The starting design was an 84-residue minibinder that laid helices 1 and 3 against a NifB-domain protein from Hyphomicrobiales.

Target sequence, possibly one domain of the protein: MKVAIGTGDGVFVTEHFGFATQFQIWDLGSGAPRLIETRRNLPACGAGPRADATALMDRSVETVSDCRAVVVARIGECALTRLTALGILAFEADEPVKVALREISAFLADQAGVPA

Starting binder: PPAPSAPALLATVERILDAFRPQLDPGETIEEFRARQGRRYGIAAQAAEFLIEVARVLRGRADELSDEERRRLERAHRRIFGDQ

Co-folded model of the target and the binder:
Amino acid sequence: MKVAIGTGDGVFVTEHFGFATQFQIWDLGSGAPRLIETRRNLPACGAGPRADATALMDRSVETVSDCRAVVVARIGECALTRLTALGILAFEADEPVKVALREISAFLADQAGVPA
Amino acid sequence: PPAPSAPALLATVERILDAFRPQLDPGETIEEFRARQGRRYGIAAQAAEFLIEVARVLRGRADELSDEERRRLERAHRRIFGDQ
């Protein structure tokens, strides 16, 4: 199971989804959370008046579309609606990345919290 | 990306409900769990809010579900809201 984390410093959950320039992708298997990669992202918000904000938002959502959940410091209604429609959980968190990963792992980890 | 089908959303709701099981008191609904959190904005409280919202949306889309899937939705609805 994959979770996307909006973080600029790798320590705290700090990004607004629409302004995020990157997402950390973590694997939440049966073991400790493992960082897979950092995906670059072209932010939909603040891209300037000539940017196609709708296309950029679609790309941002696609960037995390293989994830079960997205964790960011803030998320706007547009992004939240799109992620929810895809069945992707979106969380706002004001906490360290490790704390957020632990909470998600205890809650959403494959097999660990779900009897057969 | 296109919106997921009602059966796909139902499956997502069921997966998240199963993940809640270790955190719930015996017989506790998701709505009761959310109320117990108060003003908390932690991940579990936000997942509970997601379940509440999507379950209501799915009830409005019940005509997109088979009879079996409607029975699954009713069971999920009871786990979220309790008996009517």
């Amino acid at each position: 199971m994959k979770v996307a984390i909006g973080t600029g410093d790798g320590v705290f959950v700090t990004e607004h989804f629409g302004f995020a320039t990157q997402f950390q992708i973590w694997d939440l298997g049966s073991g400790a959370p493992r960082l897979i990669e950092t995906r670059r992202n072209l932010p939909a918000c603040g891209a300037g008046p000539r940017a196609d904000a709708t296309a950029l938002m679609d790309r941002s959502v696609e960037t995390v579309s293989d994830c079960r959940a997205v964790v960011v410091a803030r998320i706007g209604e547009c992004a939240l609606t799109r992620l929810t429609a895809l069945g992707i959980l979106a969380f706002e968190a004001d906490e360290p990345v490790k704390v957020a990963l632990r909470e998600i792992s205890a809650f959403l980890a494959d097999q660990a919290g779900v009897p057969a | 990306p296109p919106a997921p089908s009602a059966p796909a959303l139902l499956a997502t709701v069921e997966r998240i409900l199963d993940a809640f099981r270790p955190q719930l008191d015996p017989g506790e609904t998701i709505e009761e769990f959310r109320a117990r959190q108060g003003r908390r904005y932690g991940i579990a409280a936000q997942a509970a809010e997601f379940l509440i919202e999507v379950a209501r949306v799915l009830r409005g889309r019940a005509d997109e579900l088979s009879d079996e899937e409607r029975r699954r939705l009713e069971r999920a609805h009871r786990r979220i809201f309790g008996d009517q």

On binder helix 3, I43, Q46 and A47 gathered around target F91, which sits in a strand, while F50 rested on target T84. From helix 1, T12 and I16 met target G87 and L89, and A19, F20 and Q23 leaned on F107 in a target helix. The binder's N-terminal loop lay over target A85 and L86.

All structures and binding outcomes here are predictions, with no affinity measurements behind them. Each variant was made from the template, meaning the best design up to that point, and compared with it. Mutations are always in the binder.

## Variant 1: A47→G

A47→G removed a helix 3 methyl group that sat against target F91 and F107. Predicted binding was reduced, and alanine stayed. No reliable pose emerged, but glycine probably cost both hydrophobic contact and helix stability, since its flexible backbone favors the unfolded state.

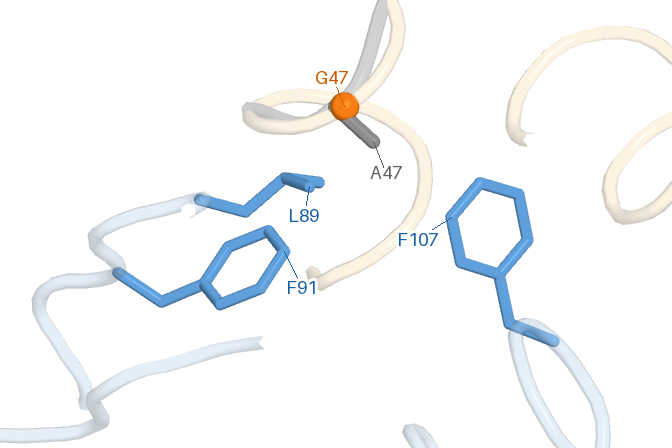
A47→G laid onto the earlier pose, with the old side chain in gray, the new residue in orange and target L89, F91 and F107 in blue. Each close-up shows one of several predicted models, with close polar atoms joined by dashes; some don't hold up in repeat predictions, and the text doesn't count them.

## Variant 2: P4→F

In the N-terminal loop, P4→F put an aromatic ring in place of a proline that touched target A85. Predicted binding was essentially unchanged, so the mutation was not kept. The binder shifted, with F4 meeting target C67 and R68 and F50 picking up target I88. The loop seems to have traded one arrangement for another of similar worth.

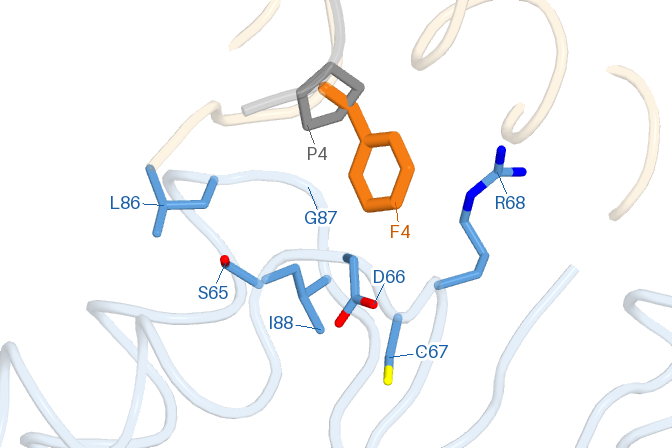
P4→F near target C67, R68 and L86, with the old binder laid onto the new pose.

## Variant 3: A47→Y

A47→Y introduced a large ring where alanine had fitted against target F91 and F107. This was a poorer predicted binder and was set aside. It could not be placed with confidence. Taken with the glycine result, that suggests a tight space that rewards a methyl group but has no room for a ring.

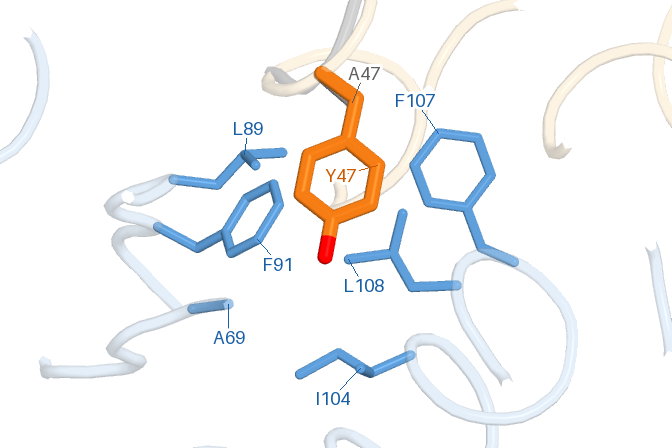
A47→Y laid onto the earlier pose, among target L89, F91, I104 and F107.

## Variant 4: F50→L

F50→L exchanged the helix 3 ring resting on target T84 for a smaller aliphatic side chain. The modelled interface deteriorated, and the starting design remained the template. Without a dependable pose the cause is uncertain, though leucine may offer too little flat surface to replace phenylalanine.

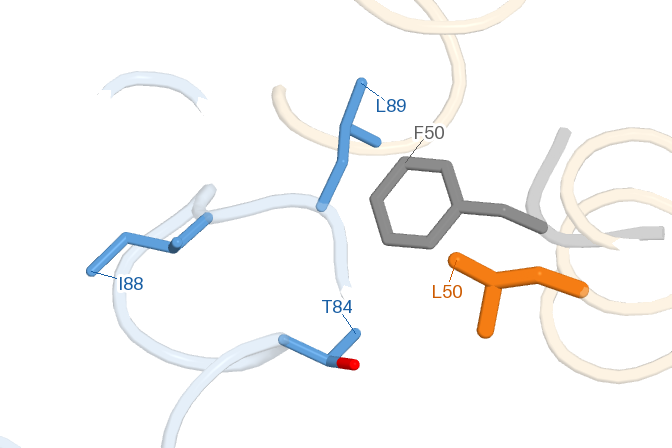
F50→L beside target T84, I88 and L89.

## Variant 5: Q23→Y

On helix 1, Q23→Y replaced a glutamine that lay against target F107. Predicted binding was greatly improved, and this variant became the template. Y23 still contacted F107, now pairing one aromatic side chain with another, which likely buries the target ring better than a flexible polar amide can. Elsewhere, binder P1 gained target E62 and S65, R15 gained target Q111, and P4 left target A85.

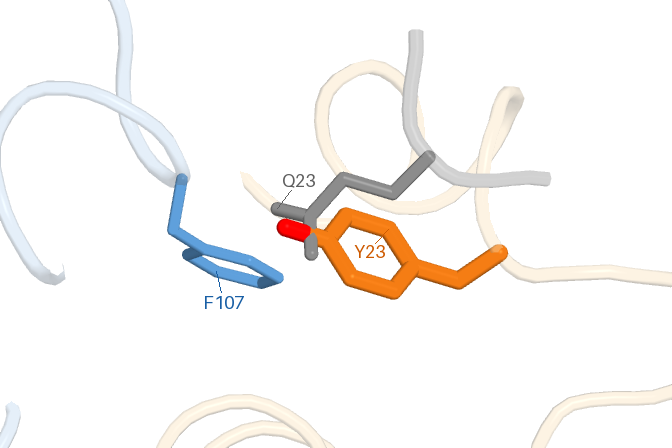
Q23→Y next to target F107.

## Variant 6: P4→E

P4→E placed an acid in the loop, where proline now rested on target L86. The result was a far poorer predicted binder, and it was dropped. There was no trustworthy pose to inspect, so contacts cannot explain the loss.

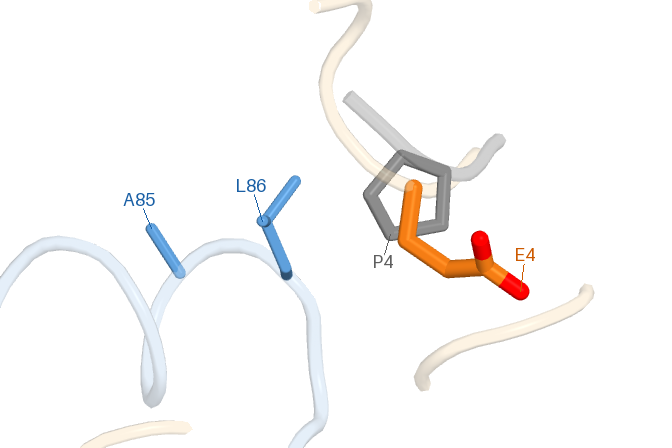
P4→E laid onto the earlier pose, by target A85 and L86.

## Variant 7: A3→R

A3→R lengthened a loop residue that only grazed target L86 and gave it a positive charge. Predicted binding improved, so R3 joined Y23 in the template. The arginine made no more than glancing contact with L86 either. An effect on overall charge or loop conformation is possible, but the contacts show no cause.

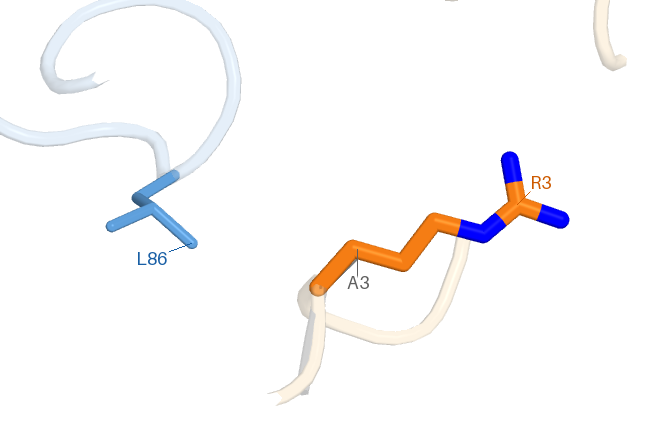
A3→R near target L86.

## Variant 8: P4→E

With R3 now next door, P4→E again replaced the proline lying on target L86. Predicted binding was sharply reduced, and proline stayed. This time there was a pose: E4 contacted L86 and formed a main-chain hydrogen bond with the backbone of target A85, while binder P1 lost target E62. Such modest changes do not account for so large a drop.

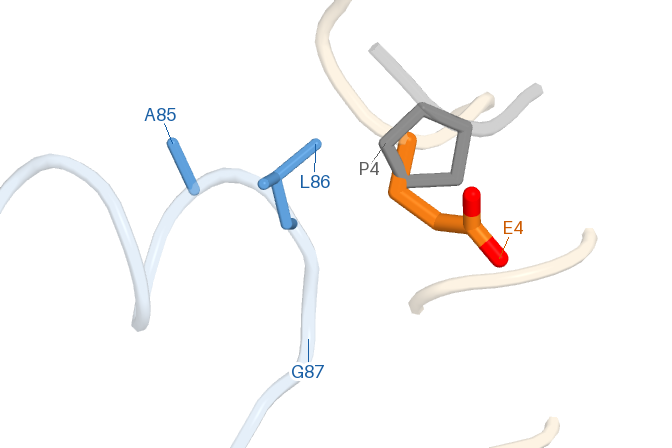
P4→E beside target A85, L86 and G87.

## Variant 9: V54→I

V54→I added one carbon to a helix 3 valine in contact with target T84. The modelled interface was about as good as before, and the template stood. I54 touched the same threonine, so the extra bulk apparently found nothing useful to cover.

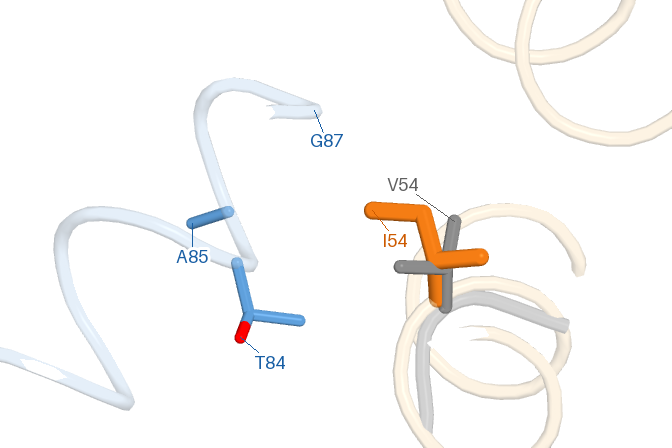
V54→I with target T84, A85 and G87.

## Variant 10: F50→L

F50→L was tried on the current template, where the ring spanned target T84, G87, I88 and L89. The modelled interface deteriorated badly, and F50 was retained. As before, the leucine variant had no credible bound position. Y23 and R3 evidently could not make up for losing the ring from this patch.

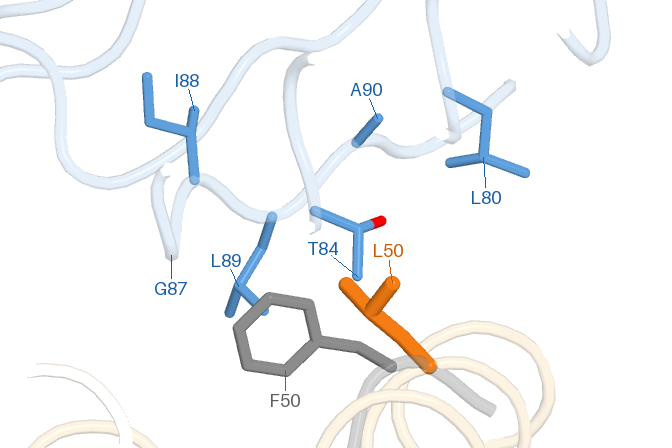
F50→L among target T84, G87, I88 and L89.

## Variant 11: Y41→R

Y41→R changed a loop tyrosine just ahead of helix 3 that had only brushed target E92. The variant was a better predicted binder and took over as the template. R41 formed a salt bridge with E92. Arginine's reach and positive charge probably turned a marginal contact into a useful one beside the hydrophobic center of the site.

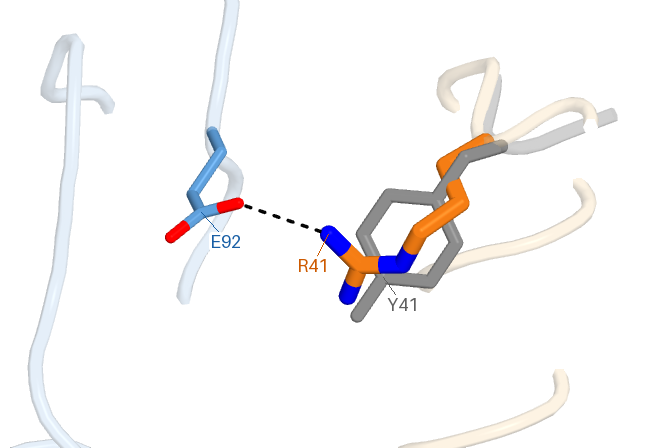
Y41→R and target E92.

## Variant 12: A19→R

A19→R put a long, charged side chain on helix 1, where alanine touched target F107. Predicted binding hardly moved, and the mutation was not carried forward. R19 reached target F107, L108 and D110, making a salt bridge with the aspartate, but binder R15 lost its hydrogen bond and packing with target Q111. The gains and losses may simply have cancelled.

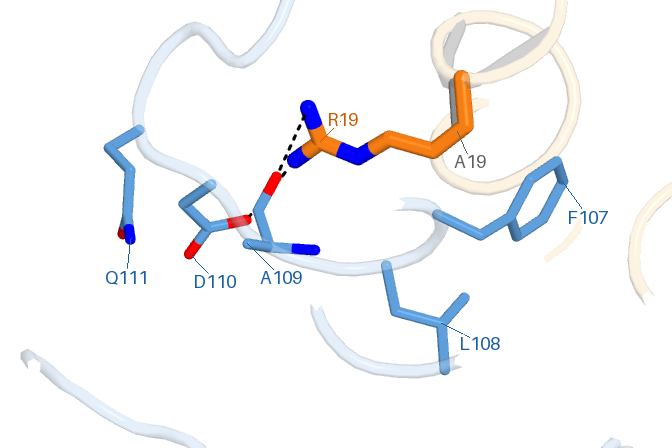
A19→R alongside target F107, L108, D110 and Q111.

## Variant 13: P4→E

P4→E was made in the template carrying R3, Y23 and R41, with proline still against target L86. Here predicted binding was improved, and E4 was kept. It contacted L86 and made the backbone-to-backbone hydrogen bond with target A85. Binder R3 settled onto A85 too, while P1 lost target E62 and V54 drew back from target T84.

E4 had made the same contacts in variant 8, so they do not explain the reversal. The two templates differed only by R41. The added positive charge may have made an acid easier to accommodate, but that is conjecture.

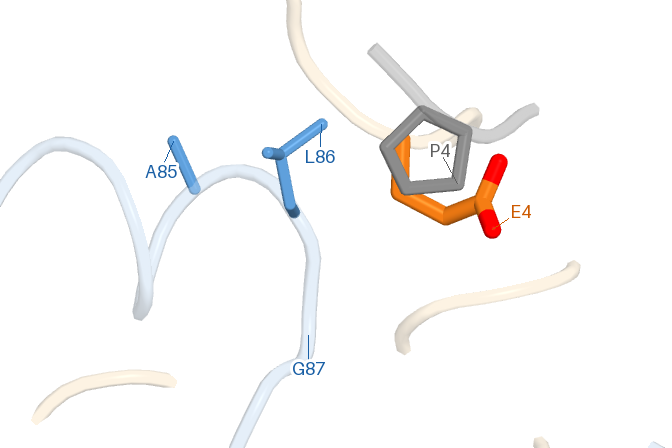
P4→E shown with target A85, L86 and G87.

## Variant 14: Q46→N

Q46→N shortened a helix 3 glutamine that lay against target F91 and E92 and hydrogen-bonded to the E92 backbone. Predicted binding fell steeply, leaving the template as it was. No reliable complex was obtained. Asparagine has the same amide on a chain one carbon shorter, so it probably could not reach the target backbone.

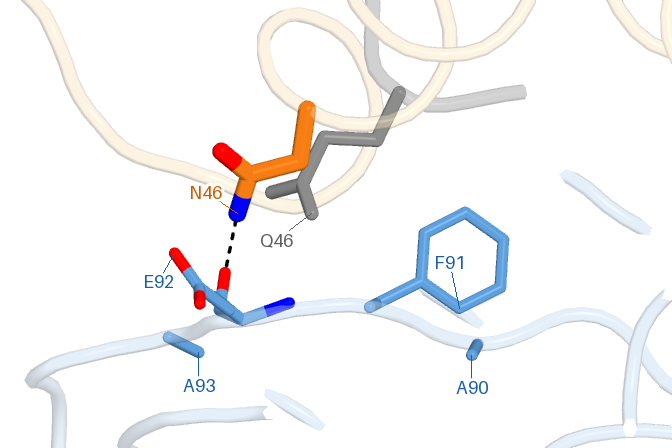
Q46→N by target A90, F91, E92 and A93.

## Variant 15: I16→V

I16→V trimmed a helix 1 residue that touched target L89 and F107. This was neither a better nor a poorer predicted binder, and isoleucine stayed. V16 held both contacts, although binder F50 lost target I88. A slightly smaller branched hydrophobe seems sufficient here.

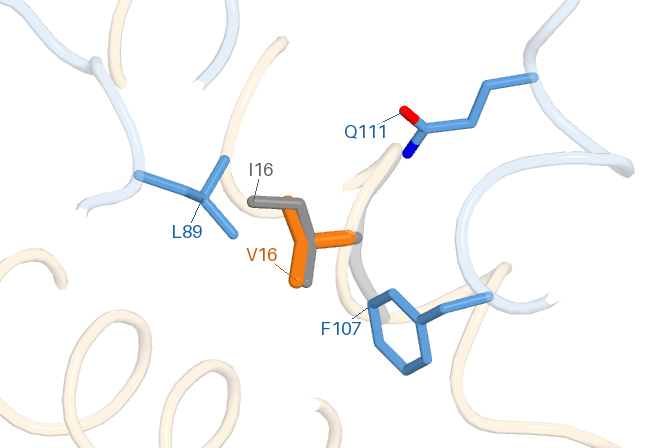
I16→V near target L89, F107 and Q111.

## Variant 16: R15→E

R15→E reversed the charge of a helix 1 arginine that sat close to the similarly charged target R68 and had a backbone hydrogen bond with target Q111. Predicted binding stayed about level, so R15 remained. E15 formed a salt bridge with R68, but the binder's loop rearranged. R3 left target A85, hydrogen-bonded to the backbone of target S65 and C67, and itself came near R68. Binder E4 lost its bond to A85, and I43 lost target E103. These costs plausibly offset the new charge pair.

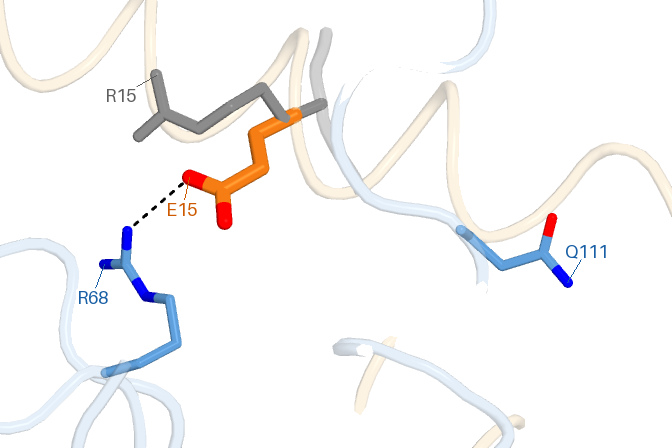
R15→E with target R68 and Q111.

## Variant 17: V54→L

V54→L extended a side chain that by now only skimmed target T84. The modelled interface neither improved nor deteriorated appreciably, and valine was retained. L54 restored closer contact with T84. Together with the isoleucine result, this suggests that the exact fit there matters little.

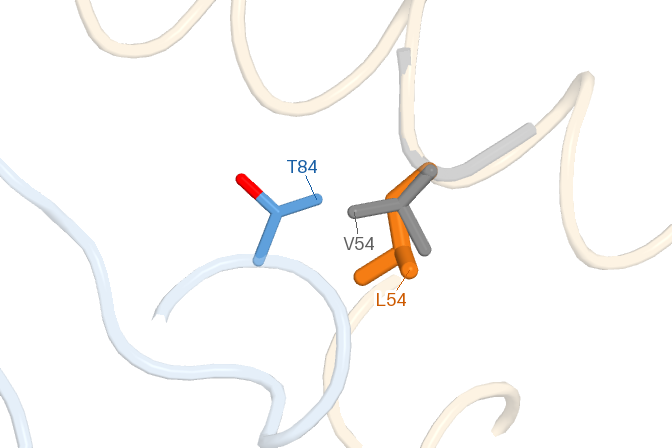
V54→L beside target T84.

## Variant 18: Q46→R

Q46→R substituted a longer, charged residue for the glutamine that contacted target F91 and bonded to the backbone of target E92. It gave a much poorer predicted binder and was discarded. No convincing pose was found, despite the acidic E92 nearby. Since a shorter and a longer side chain both lost ground, the position likely depends on glutamine's particular reach and hydrogen-bond geometry.

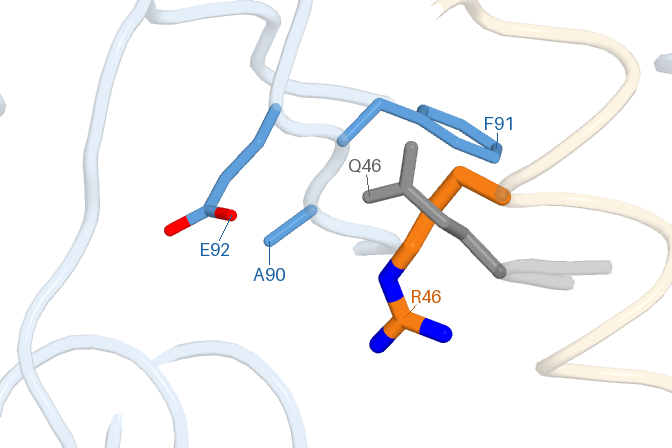
Q46→R by target A90, F91 and E92.

## Variant 19: F50→I

F50→I put a beta-branched side chain in place of the ring covering target T84, G87, I88 and L89. Predicted binding was greatly reduced, and the template was unchanged. The binder moved, leaving I50 in faint contact with target V114. Binder I43 gained target A100, but R3 and E4 lost their hold on target A85 and L86. As with leucine, hydrophobicity alone appears insufficient, and the ring may help set the position of the whole binder.

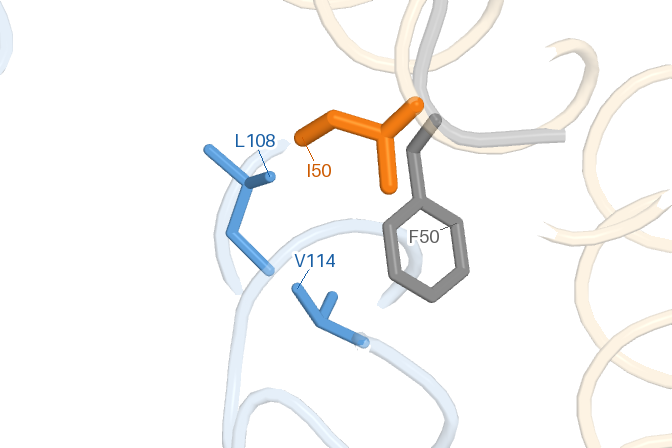
F50→I near target L108 and V114, with the old binder laid onto the new pose.

## The best design and what the target favors

Variant 13 ranked highest. It carried A3→R/P4→E/Q23→Y/Y41→R and was a far better predicted binder than the start, with a confidently modelled interface.

Final binder: PPRESAPALLATVERILDAFRPYLDPGETIEEFRARQGRRRGIAAQAAEFLIEVARVLRGRADELSDEERRRLERAHRRIFGDQ

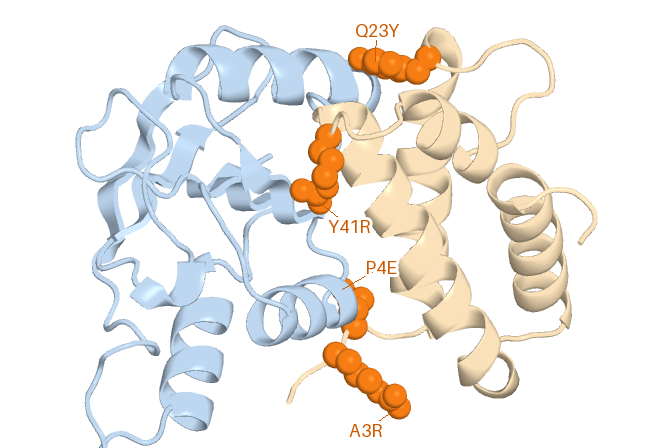
The whole final complex, with the target in pale blue, the binder in pale orange and the side chains that differ from the start as orange spheres.

The predictions favor a binder that covers the hydrophobic surface of target L89, F91 and F107, with a precise fit along helix 3. That means phenylalanine at binder position 50 over target T84 and G87 to L89, glutamine at 46 to reach the target E92 backbone, and alanine at 47 against target F107. Binder I16, A19, F20, I43 and A44 complete the packing around F107, and tyrosine at 23, facing that same ring, gave the largest predicted gain.

At the rim, the predictions favor arginine at binder position 41 to pair with target E92. They also favor arginine at 3, for unclear reasons, and glutamate at 4, which helped only once R41 was present. Positions 15, 16, 19 and 54 tolerated the mutations tried without benefit, even where a new salt bridge formed. The changes to avoid are leucine or isoleucine at 50, a shorter amide or an arginine at 46, glycine or a bulky ring at 47, and carrying E4 into another background without checking it again.